# Tuning an antibody Fv against the exodeoxyribonuclease 7 small subunit

The target is the Desulfobacteraceae exodeoxyribonuclease 7 small subunit, or a domain of it: MPRKKTFESTLMQLEEIVRELESGTLTLEESIKKFETGMACSKYCLQTLDKTEKKITLLMKDSQGDLVEEPFNHES

The starting antibody Fv is: VH: EVQLLESGGGLVQPGGSLRLSCAASGLTISSYDMTWVRQAPGKGLEWVSGIESDEGDTYYADSVKGRFTISRDNSKNTLYLQMNSLRAEDTAVYYCAKENPIDFYIDYWGQGTLVTVSS VL: DIQMTQSPSSLSASVGDRVTITCRSSQGIDDYLAWYQQKPEKAPQSLIYAASNLQSGVPSRFSGSGSGTDFTLTISNLQPEDFATYYCQQVKMWPSTFGGGTKVEIK

Predicted starting complex, target first:
């Protein structure tokens, strides 16, 4: 079984990491480690939103334009 | 400070049962994938069982499948390993472990609790 | 299940030496590989994640490399405190299996 991430679980984990960082109870070294993990969680969430937006755009083009000549253009 | 504290180890006869506990502080167990790893005396690390965050899907090594059950109690912030039908080869130090949510490596380990299965 | 083959099982080296430990997976795991250090009678500690990223606080004499199926841990300028057993773990698949370990002894 592949290990997997979901947007929802990663967002909840990011929220927990922020609470931990805000608690005032971490050493400097612990704080740096958690901050790095939080940045990785944030990056994953942003990448997932970007992929979802692109997929929605392609689905909208397909449903509206069976006749679209170039349904995806990197220059637009 | 993050801390994982295992308890419930001890001496048990073959065929017996034990329940291990891992009390967590400084983190919310339900937010992370959690794992049990064991190490027989003088031997290497063996992955035993894992539980996913939130939905709680569980996974087991073939050597323990059907005999061990991983669970957690979110209100007590505690991870459990129910061990049934114990065998001599289950003798080990059992570590509770918290996984990093992005890269899945173990970033926090407990101190371990010893389980000895002997007649 | 993914089997992790780690070699050598043990080695002896002098302070200042460069040592290399290898880990091979039975199937591709991309960069989902972690390295741990364990000193006698202590829990393991994370050393390297995602094949090549050093954990916070780990000396720069440690490095990891590889992707796919073949991975290495290198310790340059070996120090007395590096006497320990090292384990790799694949973290791509459930169960997240460990290598057999490499015991590093300082002469």
């Amino acid at each position: 079984m592949p290990r997997k991430k979901t947007f929802e679980s990663t967002l909840m984990q990011l929220e927990e990491i922020v609470r931990e960082l805000e608690s005032g109870t971490l050493t400097l070294e612990e704080s740096i480690k958690k901050f790095e993990t939080g940045m990785a969680c944030s990056k994953y969430c942003l990448q997932t939103l970007d992929k979802t937006e692109k997929k929605i755009t392609l689905l909208m083009k397909d449903s509206q334009g069976d006749l679209v000549e170039e349904p995806f253009n990197h220059e637009s | 400070e993050v801390q994982l504290l295992e308890s419930g180890g001890g001496l048990v006869q073959p065929g017996g049962s034990l329940r291990l506990s891992c009390a967590a502080s400084g983190l919310t167990i339900s937010s992370y994938d959690m794992t049990w790893v064991r190490q027989a005396p003088g031997k290497g690390l063996e992955w035993v069982s894992g539980i996913e965050s939130d939905e709680g899907d569980t996974y087991y090594a073939d050597s323990v499948k059907g005999r061990f059950t991983i669970s957690r109690d979110n209100s007590k912030n505690t991870l459990y390993l129910q061990m049934n039908s114990l065998r001599a080869e289950d003798t080990a130090v059992y570590y509770c472990a918290k996984e990093n949510p992005i890269d899945f490596y173990i970033d926090y380990w407990g101190q371990g609790t010893l389980v000895t299965v002997s007649s | 299940d993914i089997q992790m083959t780690q070699s050598p099982s043990s080695l002896s080296a002098s302070v200042g030496d460069r040592v290399t430990i290898t880990c091979r997976s039975s199937q591709g795991i991309d960069d989902y590989l972690a390295w741990y250090q364990q000193k006698p009678e202590k829990a393991p500690q994370s050393l390297i994640y995602a094949a090549s990223n050093l954990q916070s606080g780990v000396p720069s004499r440690f490095s990891g490399s590889g992707s796919g199926t073949d991975f290495t841990l290198t310790i340059s300028n070996l120090q007395p405190e590096d006497f320990a057993t090292y384990y790799c773990q694949q973290v791509k698949m459930w169960p997240s299996t460990f290598g057999g370990g490499t015991k590093v002894e300082i002469k």

The site combines the target's N-terminal tail, Met1 to Lys5, with a helical face that includes Gln13, Glu16, Glu20, Thr37, Ala40 and Cys41. Heavy CDR-H1 lies along the helical face, light CDR-L3 follows the tail, and heavy CDR-H3 reaches both.

All structures and binding outcomes here are computed predictions, not assay measurements. Each candidate is compared with the template, the best design so far. Antibody residues are labelled heavy or light and numbered sequentially along each chain; unlabelled residues are the target's.

## The basic N-terminal tail

The first candidate, heavy Glu52Tyr, behaves in prediction as a severely compromised binder. The original CDR-H2 glutamate only grazes Lys4, and with tyrosine the complex has no reliable pose to inspect. Losing a negative charge beside the basic tail may matter, as may the ring's bulk.

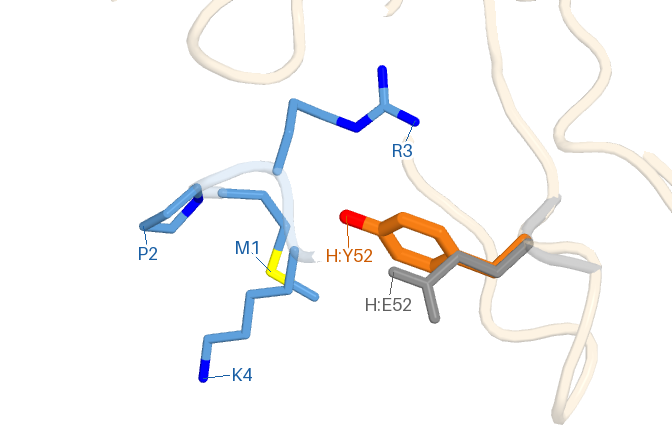
Heavy Glu52Tyr near target Met1, Pro2, Arg3 and Lys4, with the old side chain gray, the new one orange and target residues blue. In every panel, a dashed line is a polar contact in that particular model; some don't hold up in repeat predictions, and the text doesn't count them.

Judged against the template, the heavy Glu99Asp variant's predicted hold is firmer. Both acids form a salt bridge from CDR-H3 to Arg3, so the contacts alone do not explain the gain. Aspartate is one methylene shorter and may make the same pairing with less flexibility to give up. This candidate becomes the template.

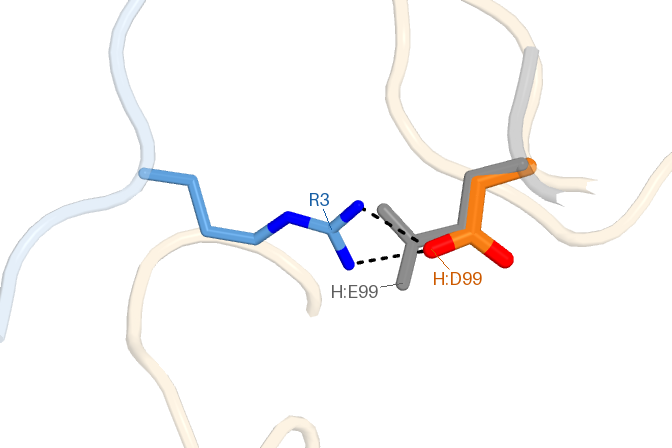
Heavy Glu99Asp with target Arg3.

## The first helix and the surrounding loops

For heavy Leu27Trp, the computed verdict is unfavorable. Leucine in CDR-H1 scarcely reaches Glu20, whereas tryptophan rests against it, and heavy Thr28 gains a backbone hydrogen bond to Glu16. More contact is evidently not enough: the large ring may crowd the loop or shield Glu20's charge from water.

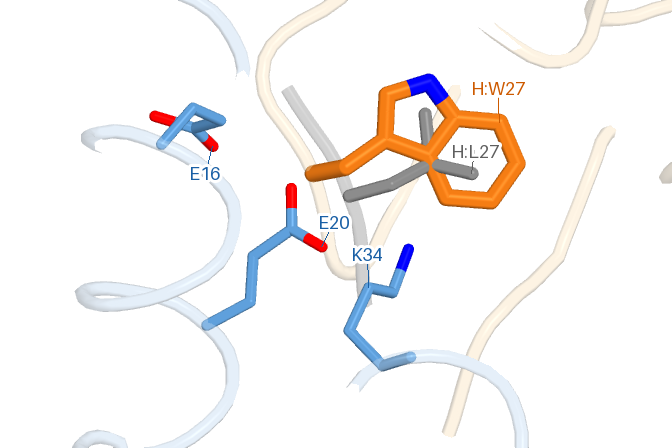
Heavy Leu27Trp with target Glu16, Glu20 and Lys34.

The light Asp30Ser variant is predicted to bind about as strongly as the template. Neither side chain at this CDR-L1 position keeps steady contact with the target, which fits a neutral result. Elsewhere, heavy Asp107 gains packing and a backbone hydrogen bond with Lys33, without evident benefit. The mutation is not kept.

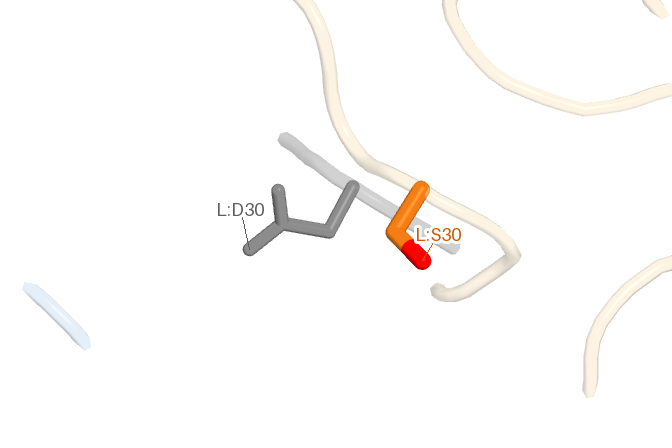
Light Asp30Ser, with no target residue close enough to show.

Heavy Ser53Met yields a much poorer binder in the model. The CDR-H2 serine hydrogen-bonds to Gln13, while the methionine candidate has no dependable pose. A long, nonpolar side chain cannot replace the hydroxyl and may not fit the space.

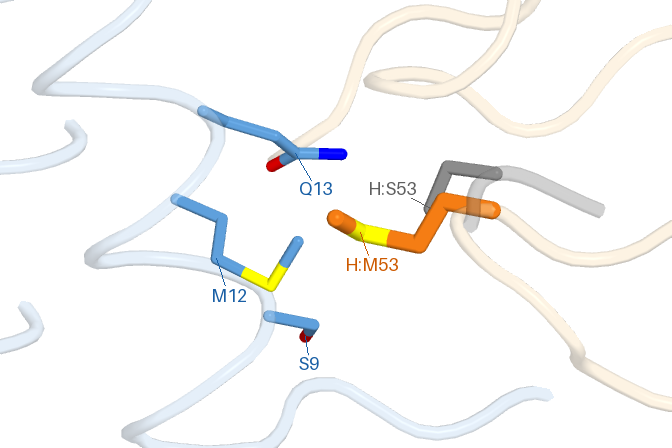
Heavy Ser53Met with target Ser9, Met12 and Gln13.

With heavy Thr28Asp, the predicted grip is looser. Threonine in CDR-H1 both hydrogen-bonds to Glu16 and packs against it, but aspartate makes no lasting contact. The likely cause is that a hydrogen-bond donor gives way to a negative charge, facing a helix that is already acidic here.

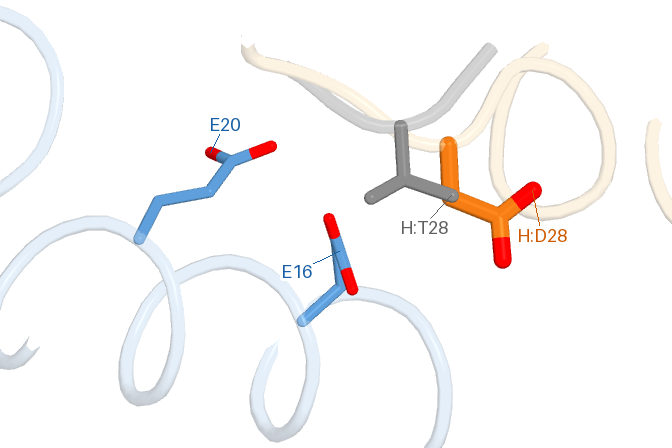
Heavy Thr28Asp with target Glu16 and Glu20.

## Heavy CDR-H2 and CDR-H3 against the helices

The modelled verdict on heavy Ile102Leu is favorable. Isoleucine in CDR-H3 packs against Lys5, Ala40, Cys41 and Tyr44. Leucine keeps these neighbors and also reaches Thr10, although the backbone hydrogen bond to Lys5 is not seen. Moving the branch one carbon outward appears to fit this largely nonpolar patch better. The template now carries heavy Asp99 and Leu102.

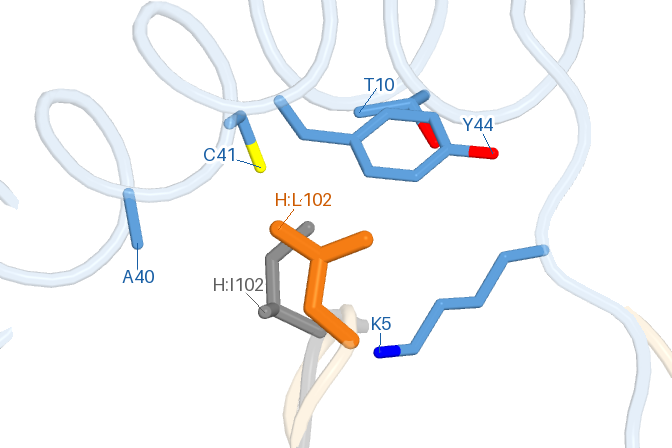
Heavy Ile102Leu with target Lys5, Thr10, Ala40, Cys41 and Tyr44.

The heavy Asp54Val variant is expected to bind far less strongly. Aspartate in CDR-H2 lies against Met12, whereas valine touches Ser9 instead, and heavy Leu102 recovers its backbone hydrogen bond to Lys5. These shifts hardly explain so large a loss. Aspartate may support the loop's shape or complement the nearby basic tail.

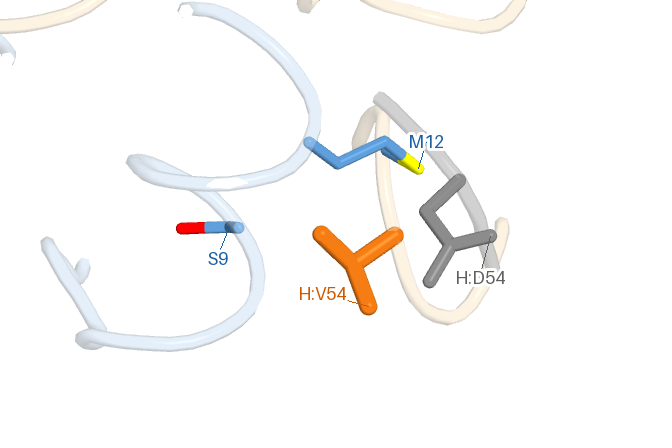
Heavy Asp54Val with target Ser9 and Met12.

Heavy Tyr108Phe comes out as a badly compromised binder in prediction. The CDR-H3 tyrosine only brushes Glu30 and Lys34, and phenylalanine has no steady contact. Heavy Phe104 gains packing on Lys4, but heavy Ser31 loses its packing on Glu16, heavy Tyr32 its hydrogen bond to Glu20, and heavy Pro101 its packing on Thr37. Such scattered changes suggest that the hydroxyl helps position the antibody on the helices.

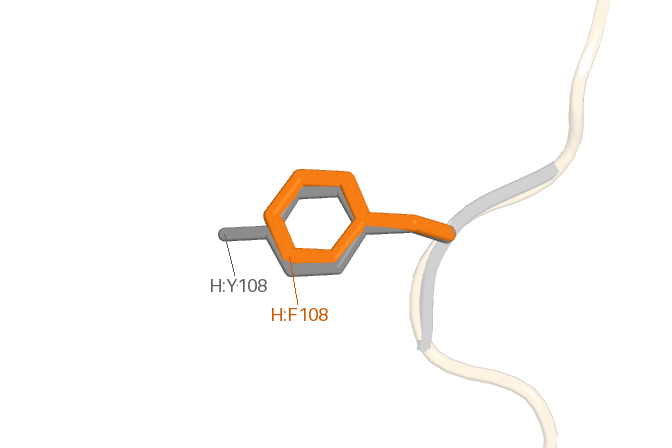
Heavy Tyr108Phe, with the old binder laid onto the new pose and no target residue close enough to show.

Against the template, heavy Pro101Ser has a much looser computed hold. Proline in CDR-H3 nestles against Gln13, Thr37 and Cys41, while serine offers only a hydrogen bond to Gln13. That bond seems a poor trade for a ring that fits between the helices and restrains the loop's backbone.

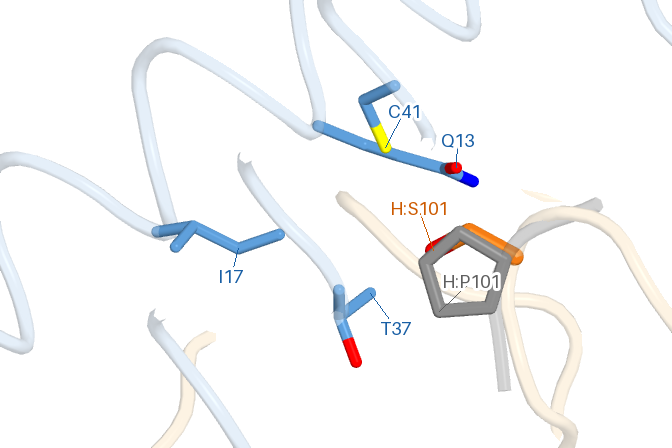
Heavy Pro101Ser with target Gln13, Ile17, Thr37 and Cys41.

## The light chain, the second helix and the tail

For light Ser56Phe, the predicted verdict is favorable. Serine in CDR-L2 barely reaches Glu29. Phenylalanine spreads across Glu29, Ile32 and Lys33, and neighboring light Gln55 now packs on Lys33 too. The ring probably benefits from covering isoleucine and the nonpolar stems of the charged residues. Light Phe56 joins the template.

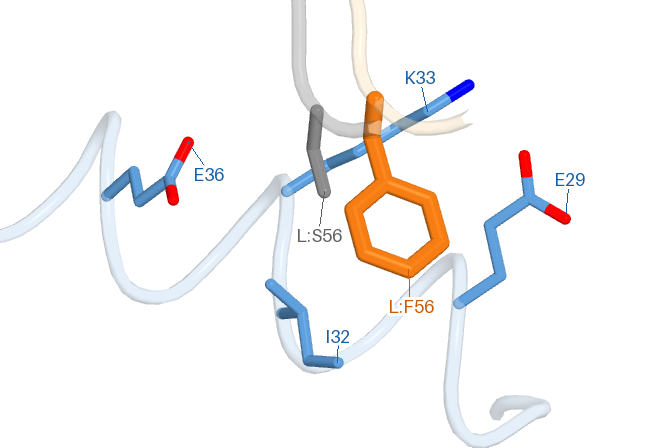
Light Ser56Phe with target Glu29, Ile32, Lys33 and Glu36.

The light Trp94Ser variant is predicted to bind less strongly. The backbone-to-backbone hydrogen bond from CDR-L3 to Met1 survives, but tryptophan's packing on Met1 and Arg3 disappears, as does the hydrogen bond from light Ser96 to Arg3. Farther away, heavy Val2 leaves Glu30 and heavy Asp54 leaves Met12, while heavy Tyr32 gains contact with Gln13. The broad ring seems to support the tail in a way that serine cannot.

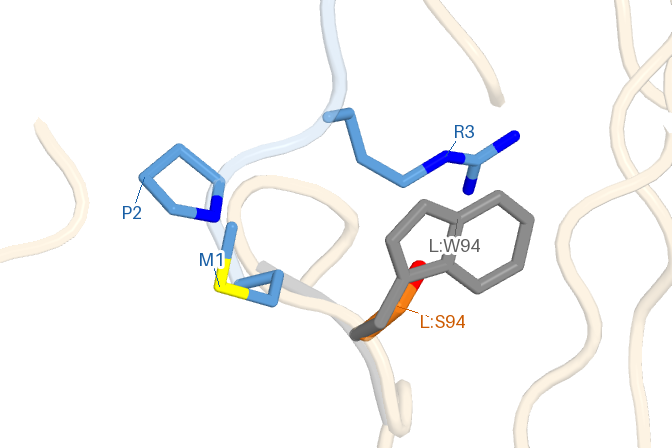
Light Trp94Ser with target Met1, Pro2 and Arg3.

Heavy Glu52Ile behaves as a far weaker binder in the model. In the current template, this glutamate forms a salt bridge with Lys4; isoleucine packs on Met1 instead. Heavy Phe104 picks up Lys4, but heavy Ser53 loses its hydrogen bond to Gln13, and heavy Tyr32 and Asp54 lose their packing on Glu20 and Met12, respectively. Tyrosine and isoleucine differ in shape yet both remove the acid, pointing to charge as the likely requirement.

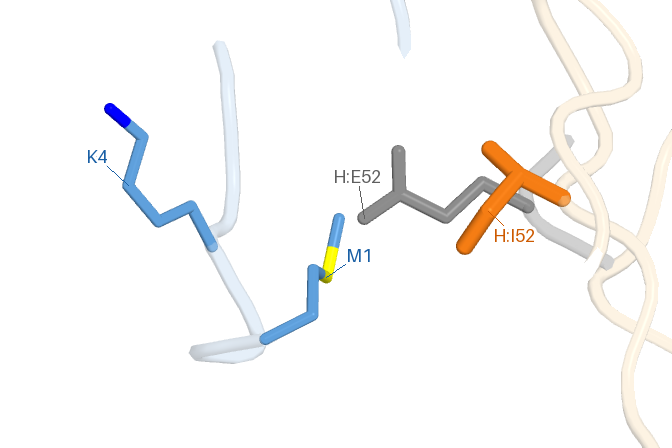
Heavy Glu52Ile with target Met1 and Lys4.

## The helical face and its edges

With heavy Pro101Leu, the modelled hold is far looser. Proline's packing on Gln13, Thr37 and Cys41 gives way to a complex that cannot be placed with confidence. Since both a small polar replacement and a larger nonpolar one fare badly, proline's compact shape and backbone restraint are probably what count.

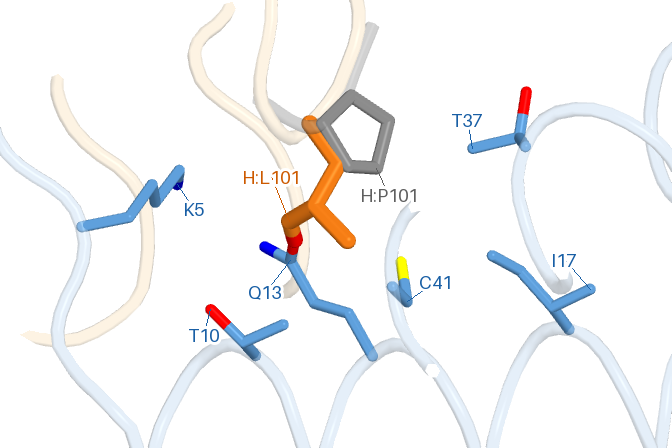
Heavy Pro101Leu with target Lys5, Thr10, Gln13, Ile17, Thr37 and Cys41.

The computed verdict on light Gln55Trp is unfavorable. Both side chains pack against Lys33, so the larger ring finds no new partner. Meanwhile, heavy Val2, Tyr32 and Asp54 lose their packing on Glu30, Glu20 and Met12, respectively. Extra bulk at this CDR-L2 position may nudge the heavy chain out of place.

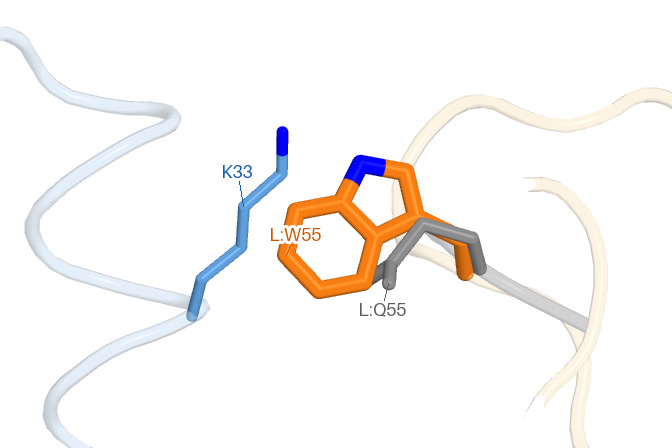
Light Gln55Trp with target Lys33.

The heavy Gly26Val variant is expected to bind more strongly. Glycine in CDR-H1 only skims Glu20, while valine makes a backbone hydrogen bond to Arg19; heavy Thr28 gives up its packing on Glu16 but still hydrogen-bonds to it. Because the new bond uses the backbone, valine may act by steadying a useful loop shape. The mutation is kept.

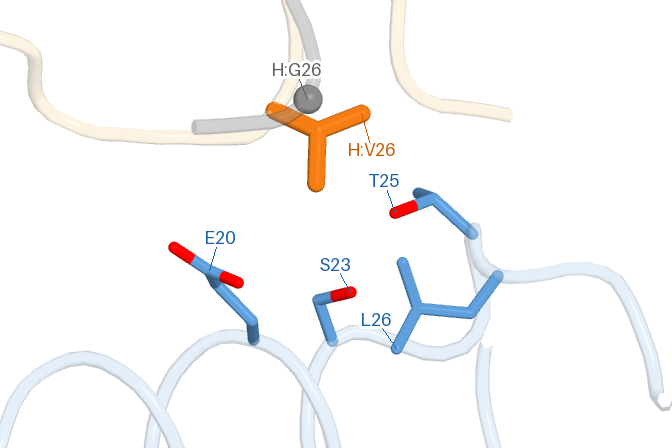
Heavy Gly26Val with target Glu20, Ser23, Thr25 and Leu26.

## The assembled interface

The best design combines heavy Gly26Val, Glu99Asp and Ile102Leu with light Ser56Phe. It is predicted to bind far better than the starting Fv, with a confidently modelled interface.

Its sequence is: VH: EVQLLESGGGLVQPGGSLRLSCAASVLTISSYDMTWVRQAPGKGLEWVSGIESDEGDTYYADSVKGRFTISRDNSKNTLYLQMNSLRAEDTAVYYCAKDNPLDFYIDYWGQGTLVTVSS VL: DIQMTQSPSSLSASVGDRVTITCRSSQGIDDYLAWYQQKPEKAPQSLIYAASNLQFGVPSRFSGSGSGTDFTLTISNLQPEDFATYYCQQVKMWPSTFGGGTKVEIK

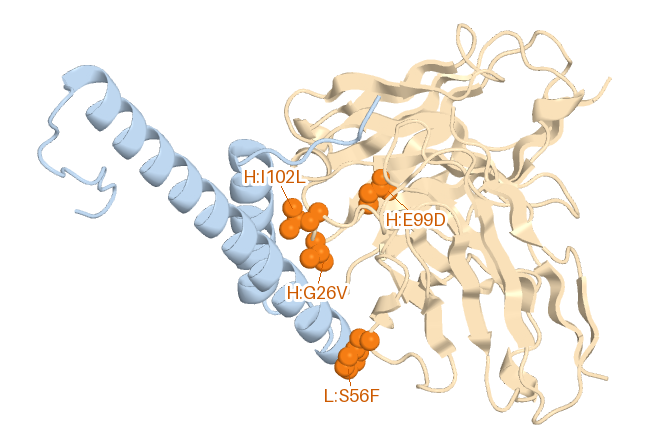
The final complex, with the target pale blue, the binder pale orange and the side chains that differ from the start as orange spheres.

At the target's basic tail, the predictions favor acids: heavy Asp33 and Asp99 paired with Arg3, and heavy Glu52 near Lys4. They also favor the large ring of light Trp94 against Met1 and Arg3, while the CDR-L3 backbone hydrogen-bonds along the tail.

Between the helices, they favor closely fitted nonpolar residues, with proline at heavy 101 and leucine at heavy 102. Toward the edges, an aromatic ring at light 56 covers Ile32 and its neighbors, and valine at heavy 26 accompanies a backbone bond to Arg19. The polar face around Gln13, Glu16 and Glu20 suits the hydroxyls of heavy Ser53, Thr28 and Tyr32. Heavy Asp54 and Tyr108 are also worth preserving, despite their modest contacts.

The predictions argue against removing the acids at heavy 52 and 54, placing a negative charge opposite Glu16, replacing heavy Pro101, or adding bulk at heavy 27, heavy 53 or light 55.